The starting design is an 81-residue minibinder that lays its long first helix across the helices of its target, a helix-turn-helix DNA binding domain protein.

Target sequence: MTATYEQVIAALRAAEERETKAARKRLTLFALESVATDGFPRVSAYTVDALVGRGLIEPVPGDKTPRYQLTAEGRIMLHANPAESEPGDKLVLFGGL

Starting binder sequence: MSKEEFFDELELEIAEIKLRKFKKILKVAKEFPGAPVKEIYRSDKKEILTYYEEILKSPNYSPEVKEKVKEFYEEVKSAPN

The structures and binding effects described here, however plausible, are computed rather than measured. Target residues are always labelled as such; all other residues, and all mutations, belong to the binder.

Along helix 1, F6 rests on target F30, L10 on target L27, and I14 on target T20, A23 and R24. Salt bridges line the middle, joining E13 to target R26, K18 and K21 to target E16, and R20 to target E19. Farther along, I25, V28, the loop residue F32 and the start of helix 2 cover a hydrophobic patch made of target Y5, V8, I9 and L12.

## Variant 1: F7W+I17A+I25A

We look first at F7W+I17A+I25A, and the predicted call is reduced binding. In helix 1, F7 only grazed target L27 and S44, while I17 lay against target E16 and E19, and I25 against target I9 and L12. The variant cannot be placed reliably. Trimming two isoleucines plausibly removes useful packing, but the bulky tryptophan may also contribute.

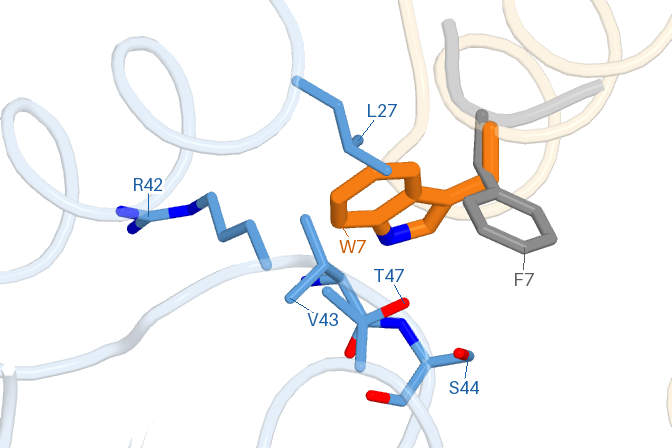
F7W laid onto the starting pose near target L27 and S44, with the old side chain gray, the new one orange and target residues blue. Throughout, dashed lines are the polar contacts of just the one model drawn; some don't hold up in repeat predictions, and the text doesn't count them.

## Variant 2: F7G+Y61F

In our computational screen, F7G+Y61F is predicted to strengthen binding, and it becomes the running best. Position 7 remains marginal. Loop residue Y61 had no stable contact, whereas F61 sits against target V43 and S44. The pose shifts, bringing Y51 to target Y46 and N60 to target R42, and breaking E13's salt bridge. Losing the hydroxyl may make the ring easier to bury, although neither mutation is tested alone.

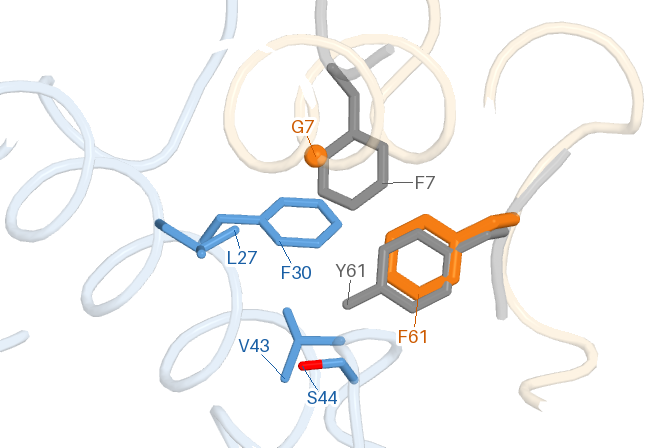
F7G+Y61F near target L27, F30, V43 and S44, with the old binder laid onto the new pose.

## Variant 3: E9A+V37T+N60A

If we introduce E9A+V37T+N60A, we expect tighter binding, so all three are carried forward. Position 9 stays off the target, and T37 touches target Y5 as valine did. In the loop, A60 trades target R42 for target A45 and Y46, forming a backbone-to-backbone hydrogen bond with target A45. As the binder shifts, K3 and E4 reach target R42. A small side chain may let the backbones approach, though its contribution is not isolated.

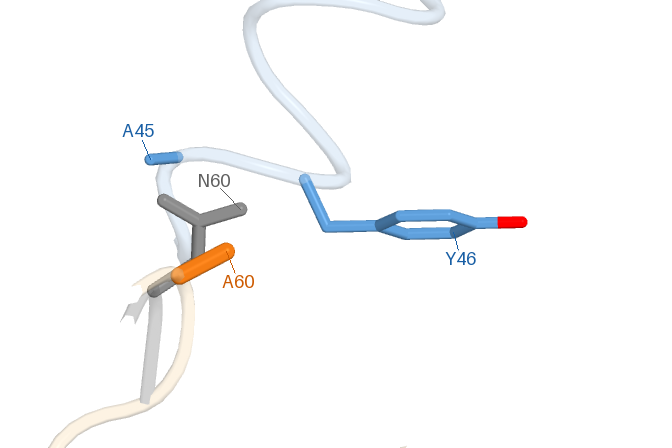
N60A beside target A45 and Y46, with the old binder laid onto the new pose.

## Variant 4: I25V+I40V

The predicted verdict on I25V+I40V is greatly reduced binding. I25 covered target I9 and L12, but V25 only brushes the latter. In helix 2, V40 keeps target I9 and adds target Y5. The lost reach at position 25 is the likelier cause, since even one missing carbon can loosen hydrophobic packing, but the two effects cannot be separated.

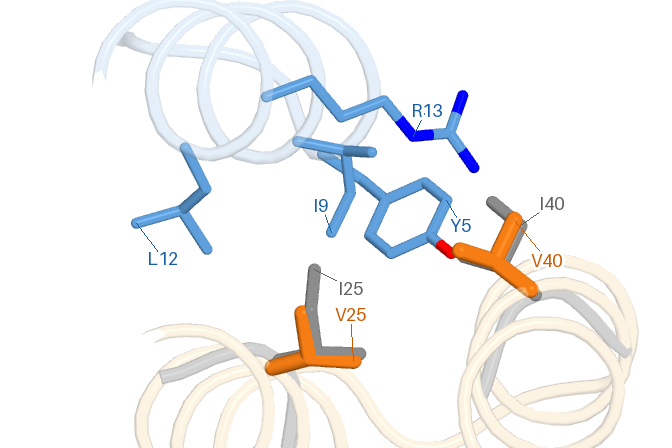
I25V+I40V near target Y5, I9 and L12, with the old binder laid onto the new pose.

## Variant 5: E4L+I14V+A60R

Under evaluation is E4L+I14V+A60R, predicted to be a far looser binder than the running best. No dependable pose emerges. Leucine cannot keep E4's salt bridge to target R42, valine shortens the side chain that met target R24, and arginine may crowd the close backbone contact at position 60. Any of these could matter.

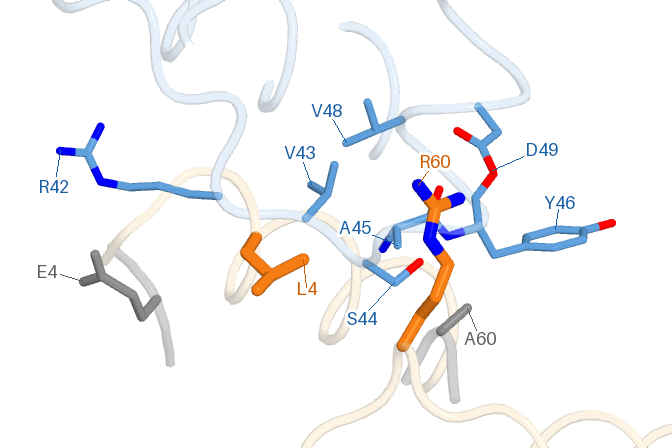
E4L and A60R laid onto the earlier pose, near target R42, A45 and Y46.

## Variant 6: L10E+K18A

Looking at L10E+K18A, the prediction is that it reduces binding. E10 still meets target L27 and F30, but loses target R26 and puts a charge against nonpolar side chains. A18 gives up the salt bridge to target E16, and the shifted pose takes K3 and E4 off target R42. Partly burying a carboxylate is a plausible cost, though it is not tested separately.

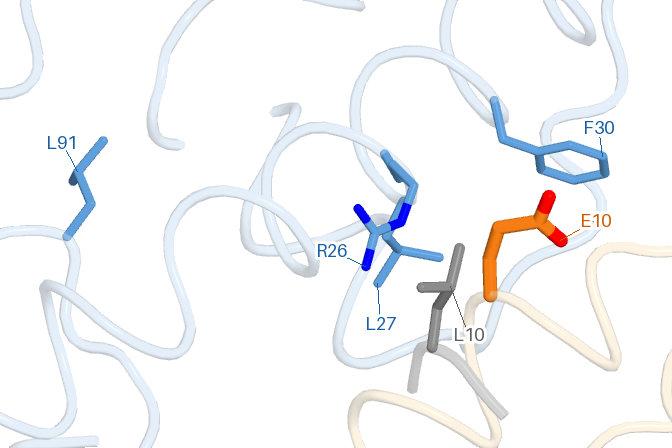
L10E among target R26, L27 and F30.

## Variant 7: F6R

Our screen predicts that F6R strengthens binding, and it joins the running best. Near the start of helix 1, R6 lies against target F30 as phenylalanine did. Arginine may suit this spot because it can cover an aromatic ring while remaining comfortable in water. Elsewhere, E11 gains packing against target S44 and K21 loses its salt bridge, so the cause may not be purely local.

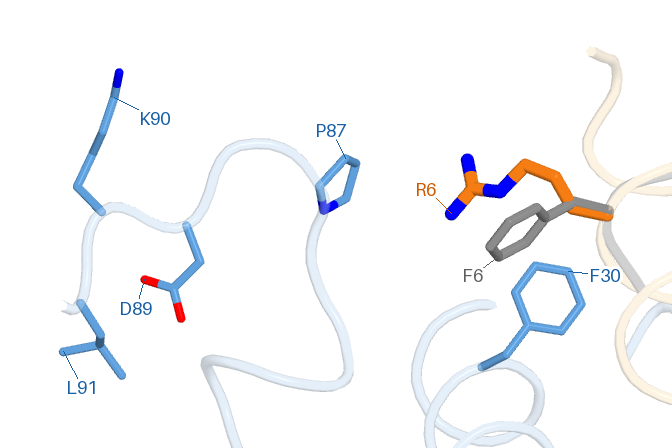
F6R with target F30, D89 and L91.

## Variant 8: K3Y

If we introduce K3Y, the modelled result is much looser binding. K3, at the tip of helix 1, touches target R42 despite their shared positive charge. Tyrosine removes that apparent conflict, keeps the contact and adds target F30. These local changes do not explain the result, although packing is lost between E11 and target S44 and between I14 and target T20.

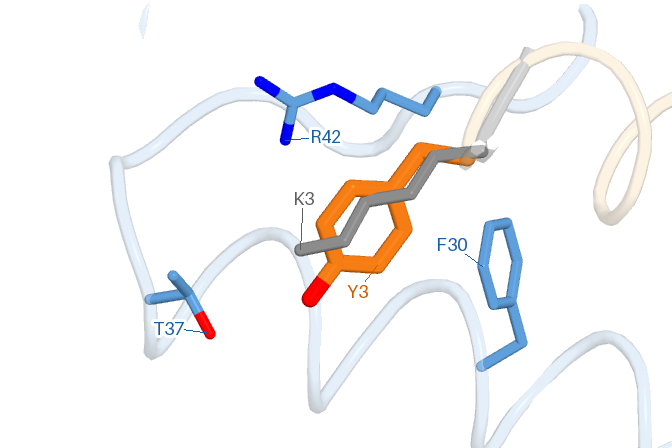
K3Y with target F30, T37 and R42.

## Variant 9: K3P

The computed verdict on K3P is sharply reduced binding. Proline still touches target R42, but E11 and I14 lose the same contacts as with tyrosine, and K21 leaves target L12. Similar results from such different replacements suggest that losing lysine matters more than what takes its place.

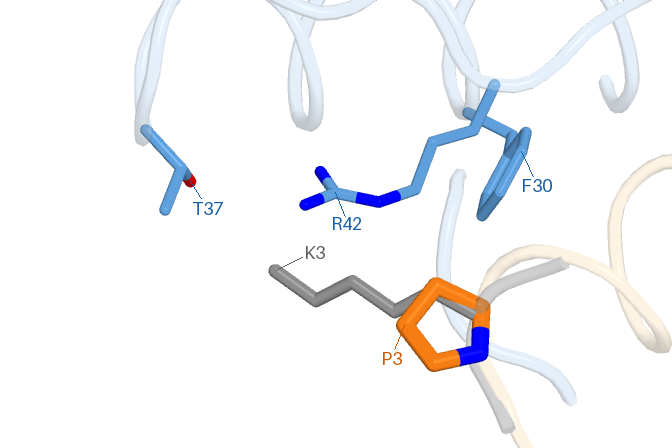
K3P with target F30, T37 and R42.

## Variant 10: E11Y

Here we evaluate E11Y, which is predicted to bind far more loosely than the running best. From helix 1, E11 contacts target L27 and hydrogen-bonds to target S44, including its backbone, and target T47. Tyrosine retains these partners and adds target V43, but the pose shifts and V28 leaves target Y5. Fitting the larger ring may compromise the rest of the interface.

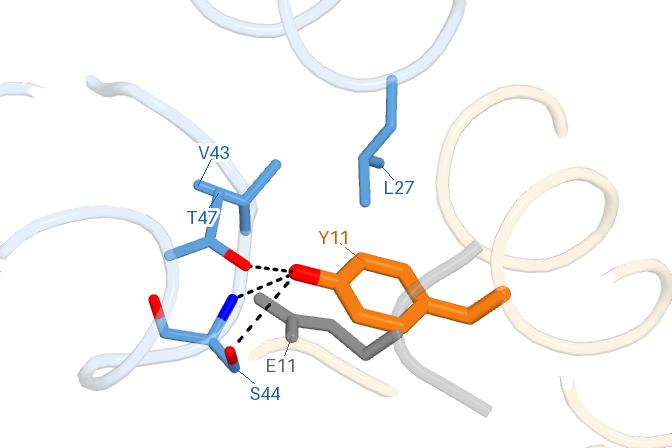
E11Y among target L27, V43, S44 and T47.

## Variant 11: K3H

We turn to K3H, and the predicted call is much weaker binding. Histidine stays against target R42 and, being mostly neutral, relieves the like-charge pairing. Once again, E11 loses packing with target S44 and I14 with target T20. Polarity alone apparently cannot substitute for lysine.

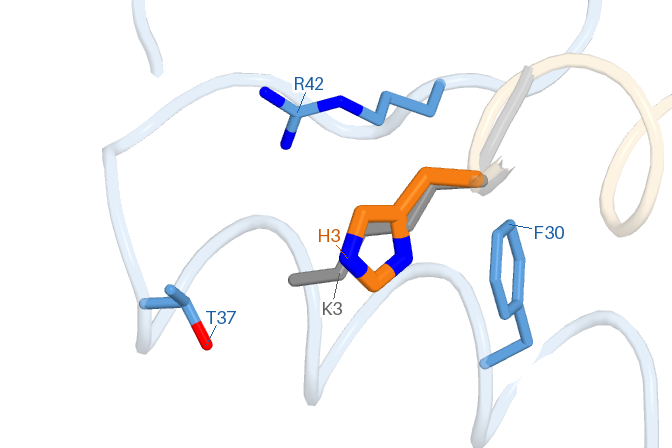
K3H with target F30, T37 and R42.

## Variant 12: F61L

In the screen, F61L is predicted to weaken binding. The loop's phenylalanine spans target S44 and Y46, whereas leucine reaches only the serine. Several helix 1 contacts also rearrange, but the simplest reading is that the broad aromatic ring fits this surface better than a smaller, branched side chain.

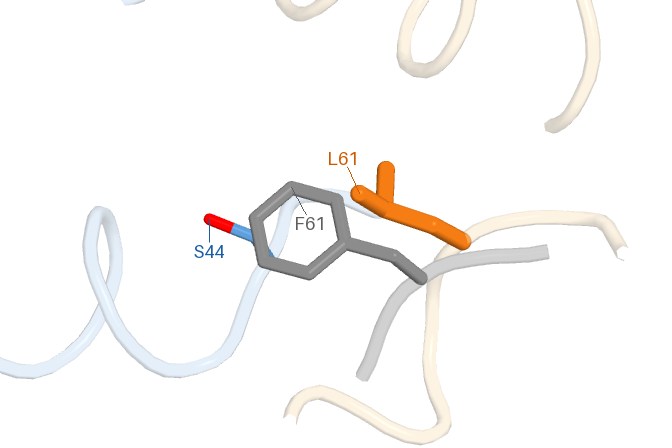
F61L beside target S44, with the old binder laid onto the new pose.

## Variant 13: K3L+T37V

If we introduce K3L+T37V, we expect far looser binding. Both side chains gain partners: L3 adds target F30 to target R42, and V37 adds target I9 to target Y5. However, the binder shifts and E11 loses its hydrogen bonds to target S44. The result fits the other replacements of K3, though a contribution from T37V cannot be excluded.

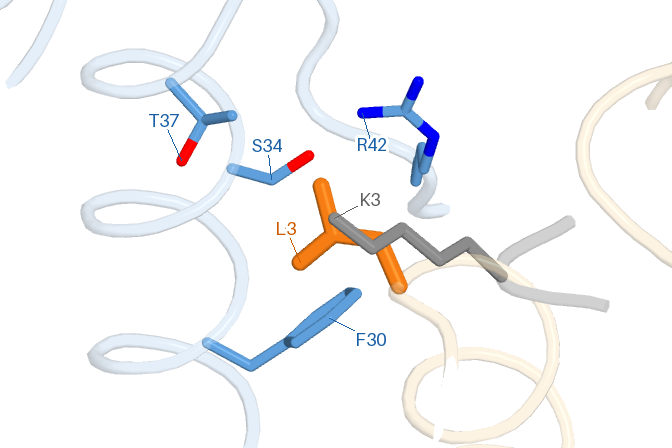
K3L with target F30, S34, T37 and R42.

## Variant 14: K18P

The predicted verdict on K18P is improved binding, making this the running best. In the middle of helix 1, lysine's salt bridge to target E16 gives way to a glancing contact. I14 gains target A23 and L27, while I17 takes over target T20. Proline usually disrupts helices, and a small bend might seat these isoleucines better, but the contacts do not establish that.

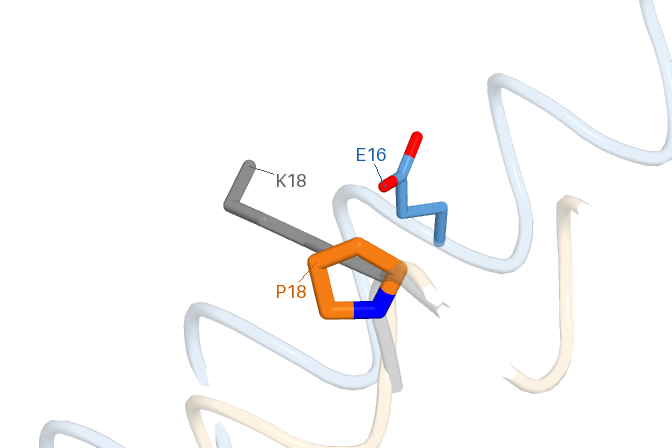
K18P beside target E16.

## Variant 15: E11D

The mutation under evaluation is E11D, and it gives a much looser predicted binder than the running best. Aspartate keeps the charge but only skims target L27, S44 and T47, and the hydrogen bonds disappear. Being one methylene shorter, it probably cannot deliver its carboxylate to those partners.

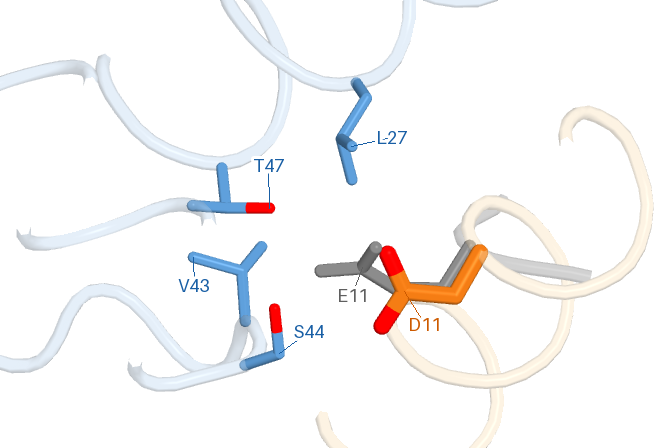
E11D among target L27, V43, S44 and T47.

## Variant 16: E11N

Looking at E11N, the predicted call is a large loss of binding. Asparagine can form hydrogen bonds, yet here it makes none of glutamate's and scarcely reaches target L27. Together with aspartate and tyrosine, it suggests that this site needs glutamate's combination of reach, slim shape and hydrogen-bond acceptors.

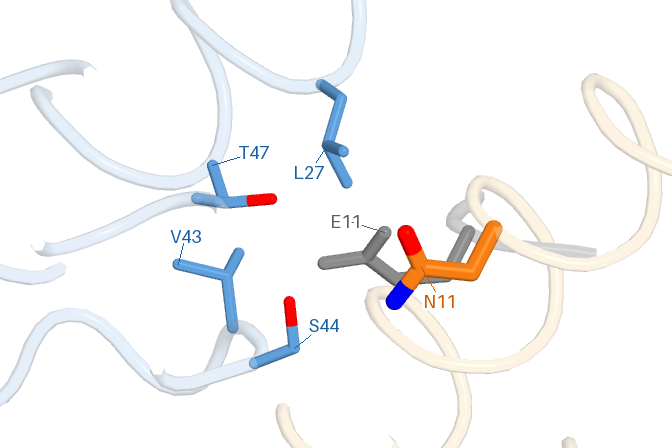
E11N among target L27, V43, S44 and T47.

## Variant 17: E31D+F61L

Our screen predicts that E31D+F61L weakens binding severely. Position 31, at the end of helix 1, has no lasting target contact with either side chain. L61 loses target Y46 and only grazes target S44, which also loses its packing with E11. F61L was already unfavorable alone, but the larger drop could reflect either E31D or the proline now at position 18.

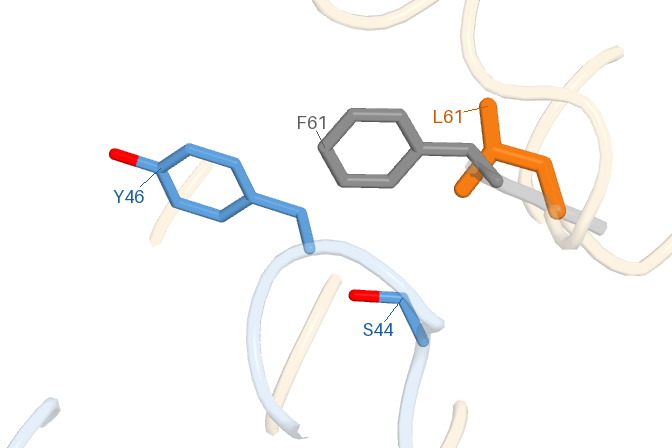
F61L beside target S44 and Y46.

## Variant 18: E31Y

If we introduce E31Y, predicted binding holds about steady, and the running best is kept. Like glutamate, tyrosine finds no stable partner on the target. Nearby contacts reshuffle, with V28 moving from target I9 to target Y5 and V8, to little apparent net effect.

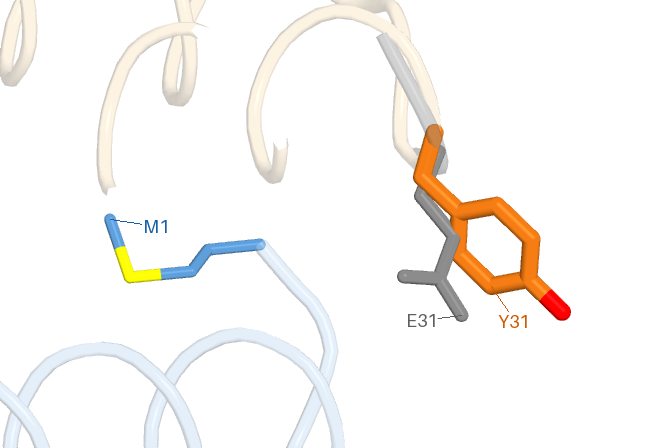
E31Y with target M1.

## What the predictions favor

The best design overall is variant 14, which carries F6R+F7G+E9A+K18P+V37T+N60A+Y61F. It is predicted to bind far better than the start, with a confidently modelled interface.

Final binder sequence: MSKEERGDALELEIAEIPLRKFKKILKVAKEFPGAPTKEIYRSDKKEILTYYEEILKSPAFSPEVKEKVKEFYEEVKSAPN

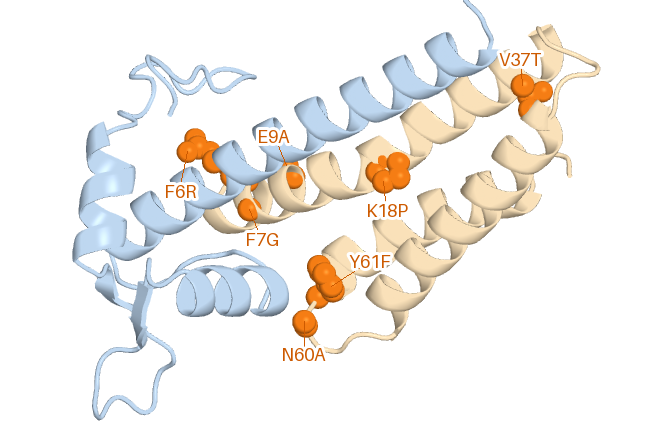
The final complex, with the target pale blue, the binder pale orange and side chains that differ from the start as orange spheres.

The predictions favor a long helix with a hydrophobic contact face: L10 and I14 around target L27, and I25 and V28 on target I9, with F32 and helix 2 completing the cover of target Y5 and I9. Salt bridges flank this face, from E4, E13, R20, K21 and D44 to target R42, R26, E19, E16 and R13, respectively. Against target F30, arginine is preferred to phenylalanine at position 6.

The stretch from target R42 to T47 appears especially selective. It favors glutamate at position 11 for hydrogen bonding, phenylalanine at 61 for packing, and probably a small residue at 60, where the backbones meet. Lysine at 3 and proline at 18 are also favored, although their contacts do not explain why.

The changes to avoid are replacing K3 or E11 and shrinking F61. On the less direct evidence of combined mutations, the predictions also discourage shortening the interface isoleucines or placing a charge at position 10.